Interviewer: This site on a bacterial protein, D-alanine--poly(phosphoribitol) ligase subunit 2, is mostly helical, with oily side chains next to acidic ones. A nanobody has to cover the first kind without stranding the charges of the second.

The target is: MTQLDRTYSQISEFVSRAFPLAKQREIGPDDSLFDNGIIDSMGTLEVIQFLEDEFGIEVSDEEMVDDHFESINRIARLVNSKLPDGLRDGQ

The starting nanobody is: QVQLQESGGGLVQAGGSLRLSCAASGSISDITVFGWYRQAPGKLRELVAAITRRGITNYADSVKGRFTISRDNAKNTVYLQMNSLKAEDTAVYYCNAILIEGGERVSYWGQGTQVTVSS

Computed backbone of the complex, before any changes:
């Protein structure tokens, strides 16, 4: 199991618990969280706070507006790109 | 349990300013995100601004450049500085606090404070 897979699983689990509609609507890895009404701008900040707490990263203002939060996969890729080299997927 | 108390609302002329405060009290774990929402008569409640623990902010387009959210983590208090007020800003403003308790998202709401902007 790659680090990206672990990162995805952690984010997916958080989204499902924090935003129950995600589980109810069976949101997949690339489904839009915004278009499906799962998160809004408040929800985006909740996700950011979770990412910073869980992964020890800092999300910049520019990263917040670059559609990094459109789907769980995009969030996972953002997180993986910010992890120290020794923790990243060696692919 | 967490209780939220808003203050600072009132009547103000268009172009004026108000500063809202919301203090959280009770059995508080760490508040992850504060938000300000507003609801005008006959309209749905909408997010105005939100702020994370570290100070990352988000604003509704209609208030960008006019409103500023801030928080004092030591006092568990969030503020909304409202400048260049317009008639369409008239609403009841609600404070919202998000916590994670036992791995679950919990949301607390204040009772609201009226803001009325007259021309």
């Amino acid at each position: 199991m790659t680090q990206l897979d672990r990162t995805y699983s952690q984010i997916s689990e958080f989204v499902s618990r924090a935003f129950p509609l995600a589980k109810q609507r069976e949101i997949g890895p690339d489904d839009s969280l915004f278009d499906n009404g799962i998160i809004d701008s408040m929800g985006t900040l909740e996700v950011i706070q979770f990412l910073e707490d869980e992964f020890g990263i800092e999300v910049s203002d520019e990263e917040m507006v670059d559609d990094h939060f459109e789907s769980i996969n995009r969030i996972a890729r953002l997180v993986n790109s910010k992890l120290p080299d020794g923790l990243r997927d060696g692919q | 349990q967490v209780q939220l108390q808003e203050s600072g609302g009132g009547l103000v002329q268009a172009g004026g300013s108000l500063r809202l405060s919301c203090a959280a009290s009770g059995s508080i774990s760490d508040i992850t995100v504060f938000g300000w929402y507003r609801q005008a008569p006959g309209k749905l409640r909408e997010l105005v601004a939100a702020i994370t623990r570290r100070g990352i902010t988000n604003y509704a387009d209609s208030v960008k450049g006019r409103f500023t959210i801030s928080r004092d983590n030591a006092k568990n208090t969030v503020y909304l500085q409202m400048n260049s007020l317009k008639a369409e800003d008239t609403a009841v403003y609600y404070c919202n606090a998000i916590l994670i308790e036992g791995g679950e998202r919990v949301s607390y709401w204040g009772q609201g404070t009226q803001v009325t902007v007259s021309s």

Where do they meet?

Designer: Structures and binding outcomes here are all computed, not measured. With each chain numbered sequentially, the binder's V33 sits against the target's M42, L45 and E46. CDR2 reaches toward the target's Q49 and its acidic neighbors, and CDR3 toward R17, A18 and E46.

Interviewer: Every swap is in the binder. Does R105->N, in CDR3, disrupt association?

Designer: Yes, it is predicted to. Arginine rests against the target's A18 and forms a salt bridge with E46. Neutral asparagine only hydrogen-bonds to E46, probably a poor substitute. The start remains the running best.

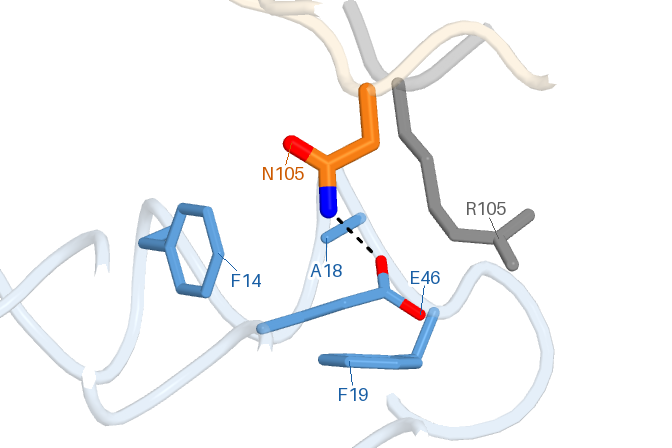
R105->N near the target's A18 and E46, with the old side chain gray, the new one orange and target residues blue. The close-ups each come from a single predicted structure, whose polar contacts are dashed; the description keeps to bonds found in a majority of the models.

Interviewer: Is I56->V in CDR2, together with R105->K, an upgrade or a downgrade?

Designer: A predicted upgrade, and the new running best. Valine keeps isoleucine's contact with the target's M64. Lysine preserves the A18 contact and E46 salt bridge, and adds a hydrogen bond to the A18 backbone. This candidate alone cannot divide the credit.

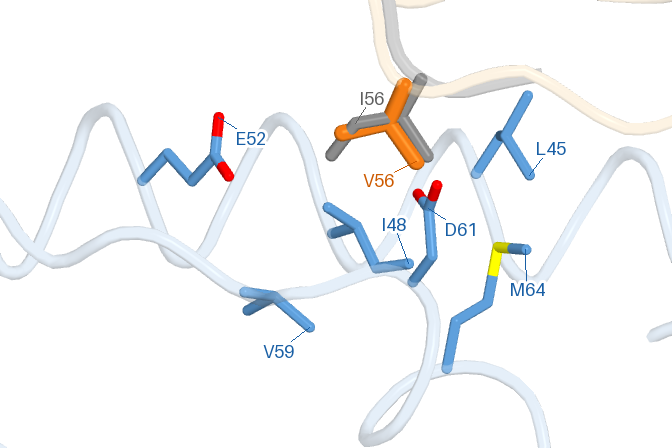
I56->V near the target's I48 and M64.

Interviewer: Would going back with K105->R compromise the hold?

Designer: Yes, the prediction is a weaker hold. Arginine still pairs with the target's E46, but the bond to the A18 backbone disappears. Since V56 is unchanged, this isolates a benefit from lysine, which stays.

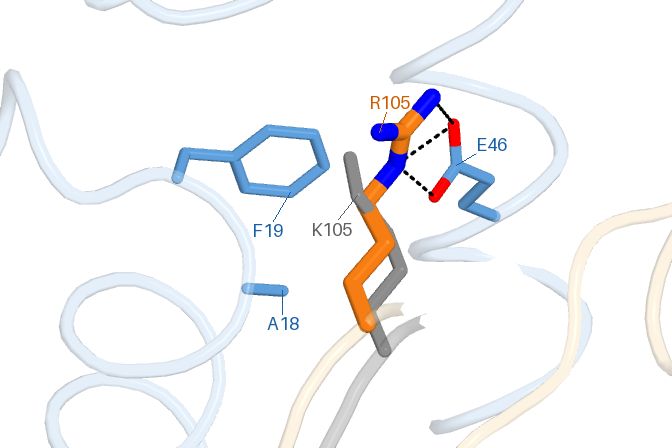
K105->R near the target's A18 and E46.

Interviewer: Could R54->H in CDR2, with N96->Y in CDR3, weaken the interaction?

Designer: Yes, it is expected to weaken greatly. R54 forms salt bridges with the target's E52 and E58 and bonds to the V59 backbone. Histidine instead touches E52 and hydrogen-bonds to Q49 and D53. Tyrosine leans on M42, which N96 only grazes. Despite added contacts from the binder's A50 and N58, the pair is dropped, with neither swap singled out.

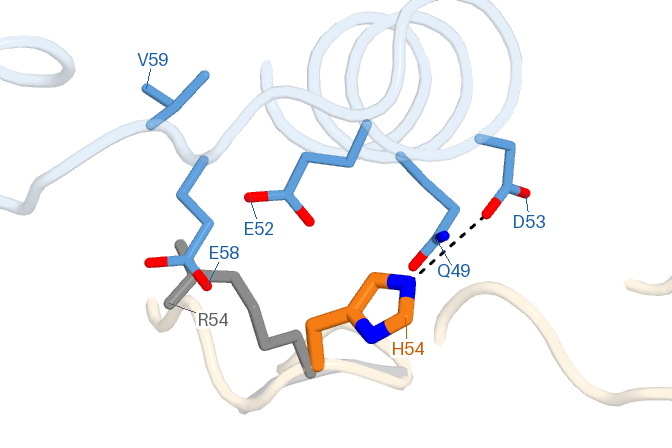
R54->H near the target's Q49, E52, D53 and E58.

Interviewer: Does T32->L in CDR1, with R54->Y, disrupt association?

Designer: Yes, severely in the prediction, which finds no reliable binding arrangement. T32 had rested on the target's Q49, and R54 had paired with the nearby acids. Added bulk at either position may be responsible.

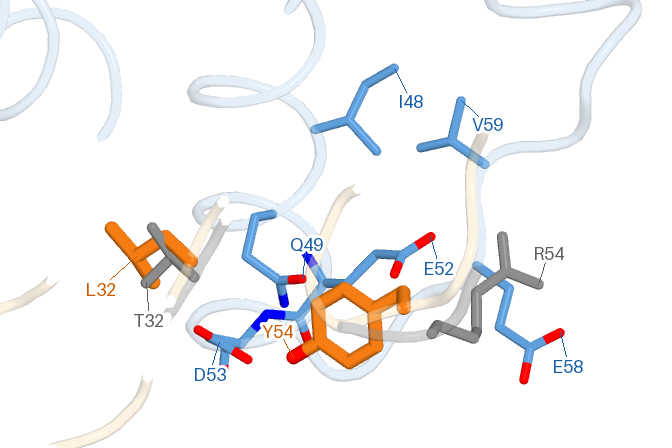
R54->Y and T32->L laid onto the earlier pose, near the target's Q49, E52 and E58.

Interviewer: Is G35->E in CDR1, with I51->V in CDR2, an upgrade or a downgrade?

Designer: A large predicted downgrade, with no convincing complex. The binder's G35 just brushes the target's M42, as I51 does L45. A charge beside oily methionine is a plausible culprit, though valine is not cleared.

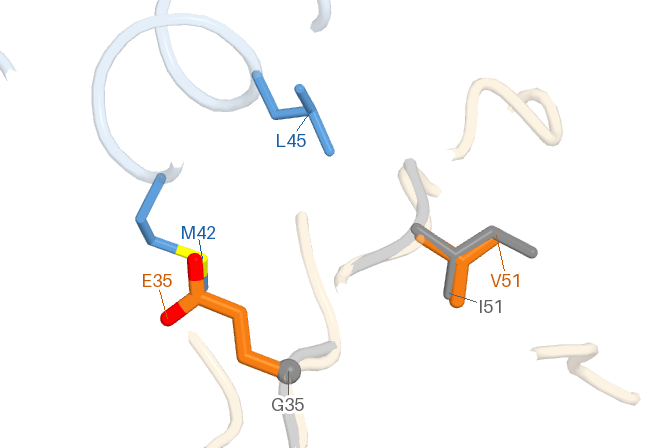
G35->E and I51->V laid onto the earlier pose, near the target's M42 and L45.

Interviewer: Would R54->G compromise the hold?

Designer: Unlikely; the modelled hold tightens, making this the running best. Arginine's links to the target's E52, E58 and V59 vanish, and glycine's backbone hydrogen-bonds to Q49. Exposed salt bridges often contribute little, and glycine may let the loop settle closer, though that is an inference.

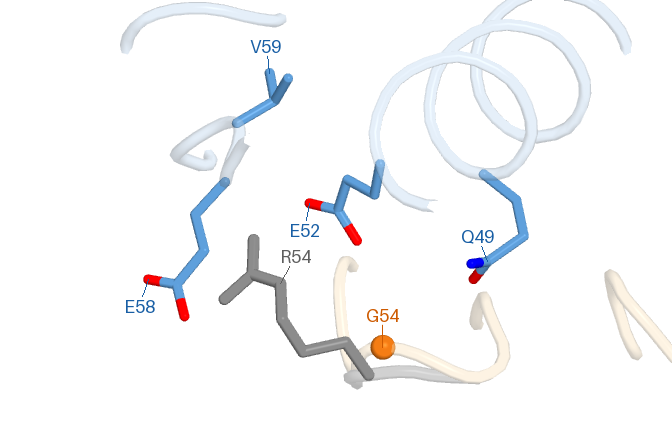
R54->G near the target's Q49, E52, E58 and V59.

Interviewer: Could V33->L, in CDR1, weaken the interaction?

Designer: Yes, a large loss is predicted. Leucine touches the target's M42, L45 and E46 just as valine does, so the contacts don't explain it. Perhaps the space suits only a compact side chain.

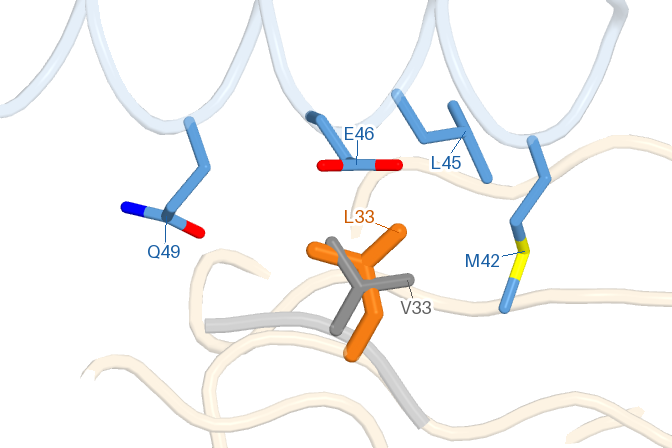
V33->L near the target's M42, L45 and E46.

Interviewer: Does V33->Y disrupt association?

Designer: Yes, drastically by the prediction, and no dependable pose emerges. A ring would have to fit where valine meets the target's M42, L45 and E46. Together with leucine, this suggests a size limit, and valine stays.

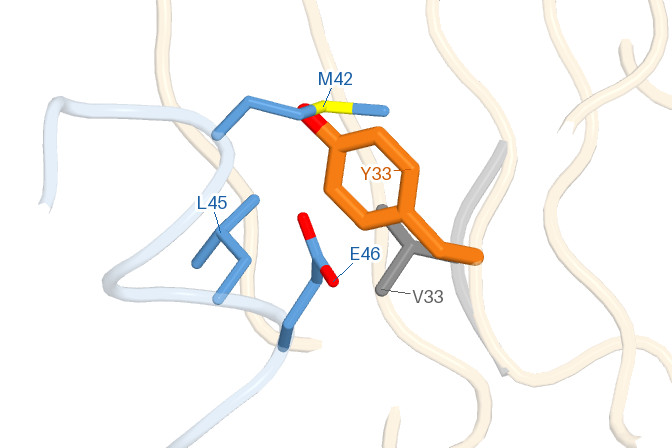
V33->Y laid onto the earlier pose, near the target's M42, L45 and E46.

Interviewer: Is F34->L in CDR1, with K105->H, an upgrade or a downgrade?

Designer: A steep computed downgrade. Position 34 loses its faint touch on the target's M42. Histidine contacts F14, A18 and E46, but trades the salt bridge for a hydrogen bond and loses the A18 backbone bond. Replacing F34 might also unsettle the nanobody's core, so the blame is unassigned.

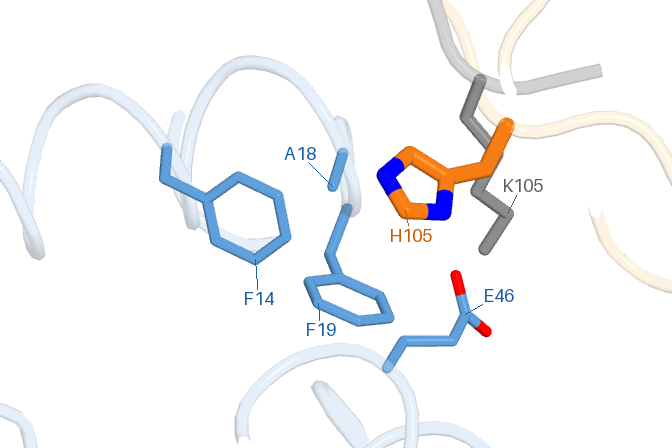
K105->H near the target's F14, A18 and E46.

Interviewer: Would G35->K, with E104->Y in CDR3, compromise the hold?

Designer: Yes, heavily in the model, which cannot place the binder with confidence. Lysine puts a long, charged side chain where glycine skims the target's M42, while tyrosine cannot keep E104's salt bridge to the target's R17. Either could matter.

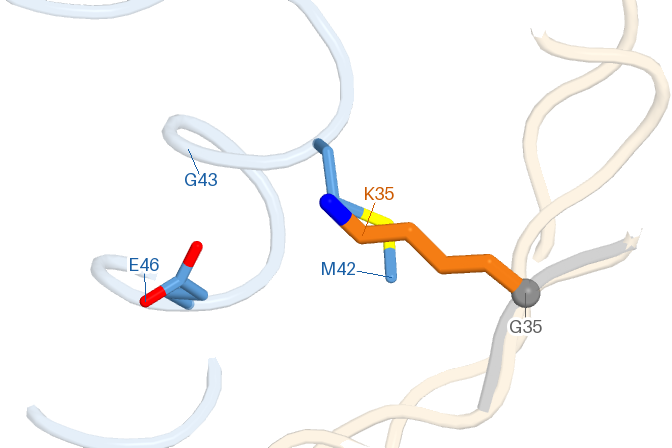
G35->K laid onto the earlier pose, near the target's M42 and E46.

Interviewer: Could K105->I weaken the interaction?

Designer: Yes, it is predicted to. Isoleucine nestles against the target's A18, F19 and E46, but offers neither lysine's salt bridge nor its hydrogen bond. Elsewhere, the binder's T32 bonds to E46, I100 meets F14, and G102 takes over G103's backbone bond to R17. These apparently don't compensate, so lysine stays.

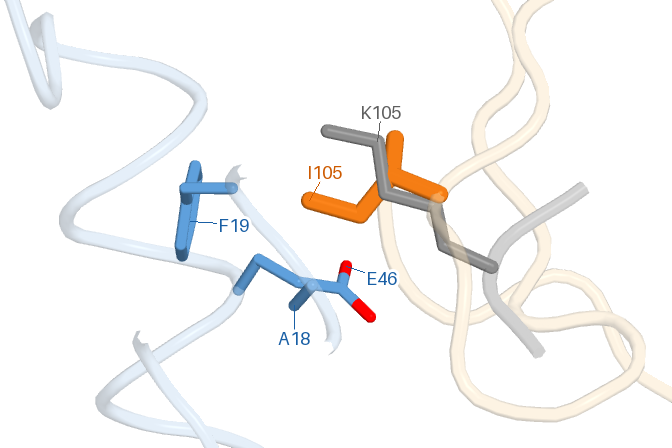
K105->I near the target's A18, F19 and E46.

Interviewer: Does A50->I with G54->I, both in CDR2, disrupt association?

Designer: Yes, the predicted loss is large, leaving no trustworthy pose. A50 had lightly touched the target's M42 and L45, and G54 had bonded to Q49. Branched side chains could crowd either spot.

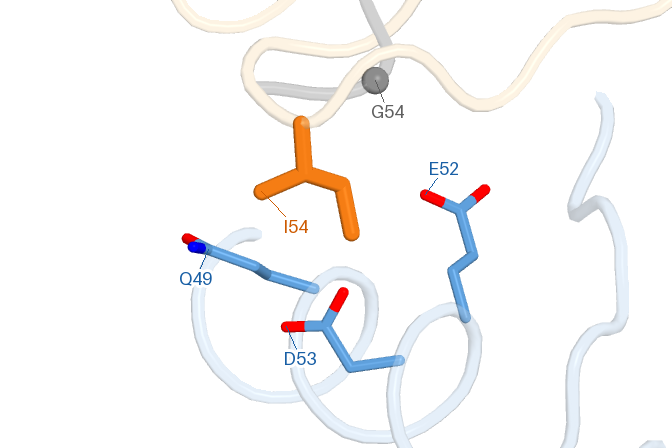
G54->I near the target's Q49, E52 and D53.

Interviewer: Is T32->S, with N58->Y in CDR2, an upgrade or a downgrade?

Designer: An upgrade in the prediction, and both join the running best. Serine retains only a faint version of threonine's contact with the target's Q49. Tyrosine keeps asparagine's contact with L45 and extends to S41. That broader coverage may explain the gain, but the swaps are not separated.

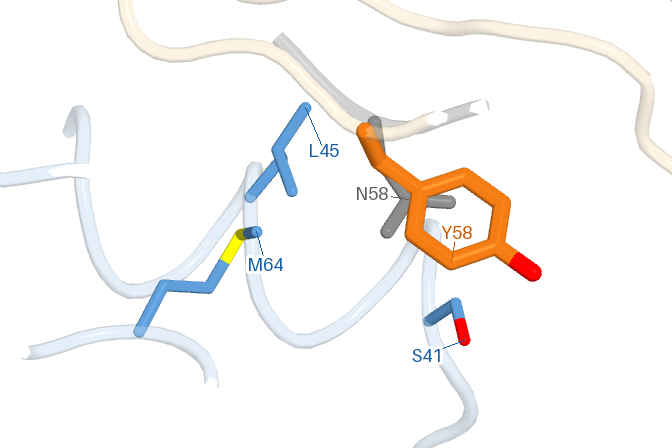
N58->Y near the target's S41, L45 and M64.

Interviewer: Would G35->R with Y58->F compromise the hold?

Designer: Yes, it is expected to suffer greatly, and the pose becomes uncertain. Phenylalanine removes only the hydroxyl from the ring that lay on the target's S41 and L45. Arginine beside M42 looks more suspect, since every candidate charging position 35 so far fares similarly, though always with another swap.

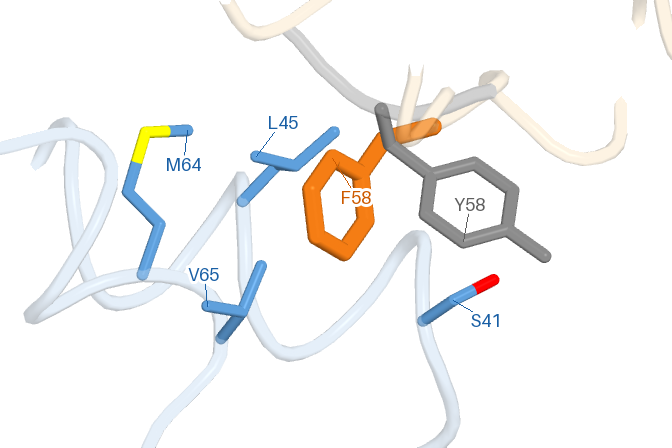
Y58->F near the target's S41 and L45.

Interviewer: Could V33->K with E104->Q weaken the interaction?

Designer: Yes, a sharp weakening is predicted, without a credible complex. Lysine is long and charged for valine's place against the target's M42 and L45, even with E46 nearby. Glutamine also removes the charge that pairs with R17, so neither is solely implicated.

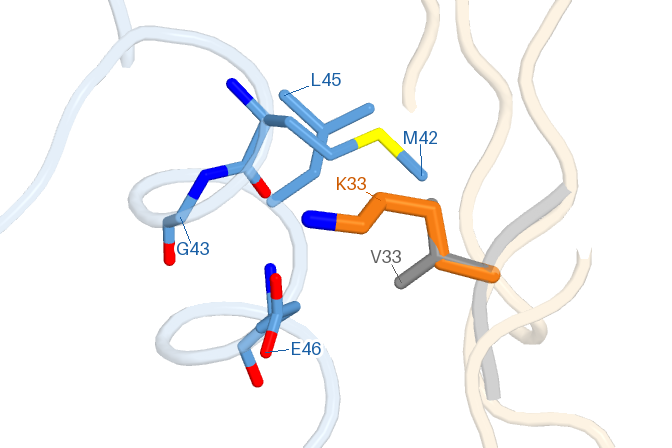
V33->K laid onto the earlier pose, near the target's M42, L45 and E46.

Interviewer: Does I98->L with I100->V, both in CDR3, disrupt association?

Designer: Yes, modelled association is weaker. Position 98 still lies against the target's E46, while shortening position 100 loses a marginal contact with F14. Such small differences don't clearly explain the result, and both isoleucines stay.

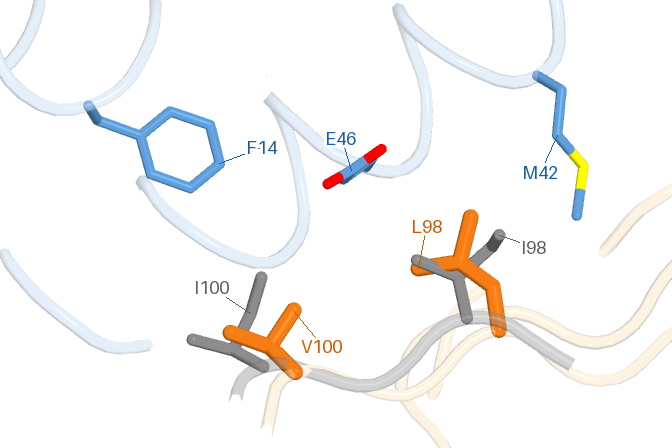
I98->L and I100->V near the target's F14, M42 and E46.

Interviewer: Is Y58->K an upgrade or a downgrade?

Designer: A predicted downgrade. Lysine still reaches the target's S41 and L45, but the binder's neighboring T57 loses its hydrogen bond to the target's D61. A rigid ring may support this stretch better than a flexible chain, and tyrosine stays.

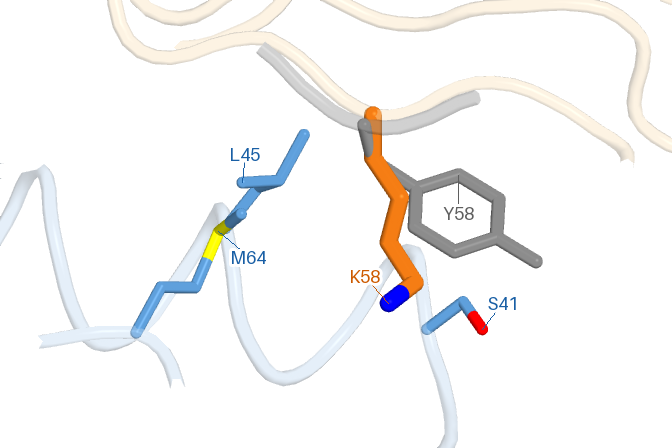
Y58->K near the target's S41, L45 and M64.

Interviewer: Which design comes out best overall?

Designer: The one carrying T32->S, R54->G, I56->V, N58->Y and R105->K. Its interface is confidently modelled, and its predicted binding is far better than the start's.

Its sequence is: QVQLQESGGGLVQAGGSLRLSCAASGSISDISVFGWYRQAPGKLRELVAAITRGGVTYYADSVKGRFTISRDNAKNTVYLQMNSLKAEDTAVYYCNAILIEGGEKVSYWGQGTQVTVSS

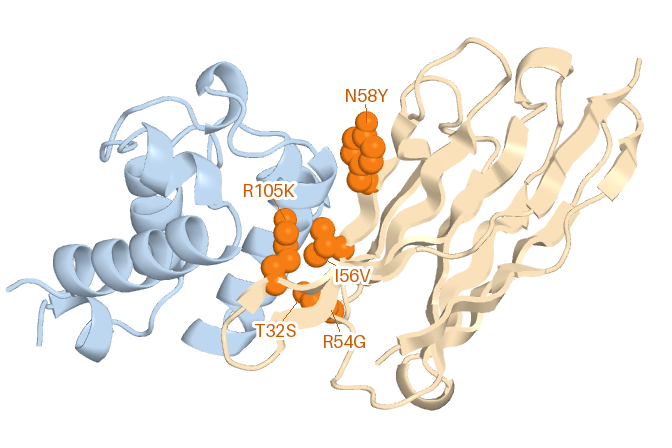
The whole final complex, with the target pale blue, the binder pale orange and side chains that differ from the start as orange spheres.

Interviewer: What does this target want from a binder?

Designer: The predictions favor close-fitting cover over the target's M42 and L45. On the binder, that means compact V33 at the center, surrounded by framework L47, T52 and the ring of Y58, with V56 against the target's I48.

Around that patch, they favor well-placed polar groups. Binder K105 pairs with E46 and bonds to the A18 backbone, outdoing arginine and isoleucine. The final model also has binder E104 paired with R17, R53 with D53, and T57 bonded to D61, though their individual worth is untested. At position 54, glycine's backbone bond to Q49 is preferred to arginine's salt bridges.

The clearest things to avoid are enlarging V33 and replacing K105. Charge at 35, bulk at 50 or 54, and loss of the acid at 104 also look risky, but that evidence comes only from paired swaps.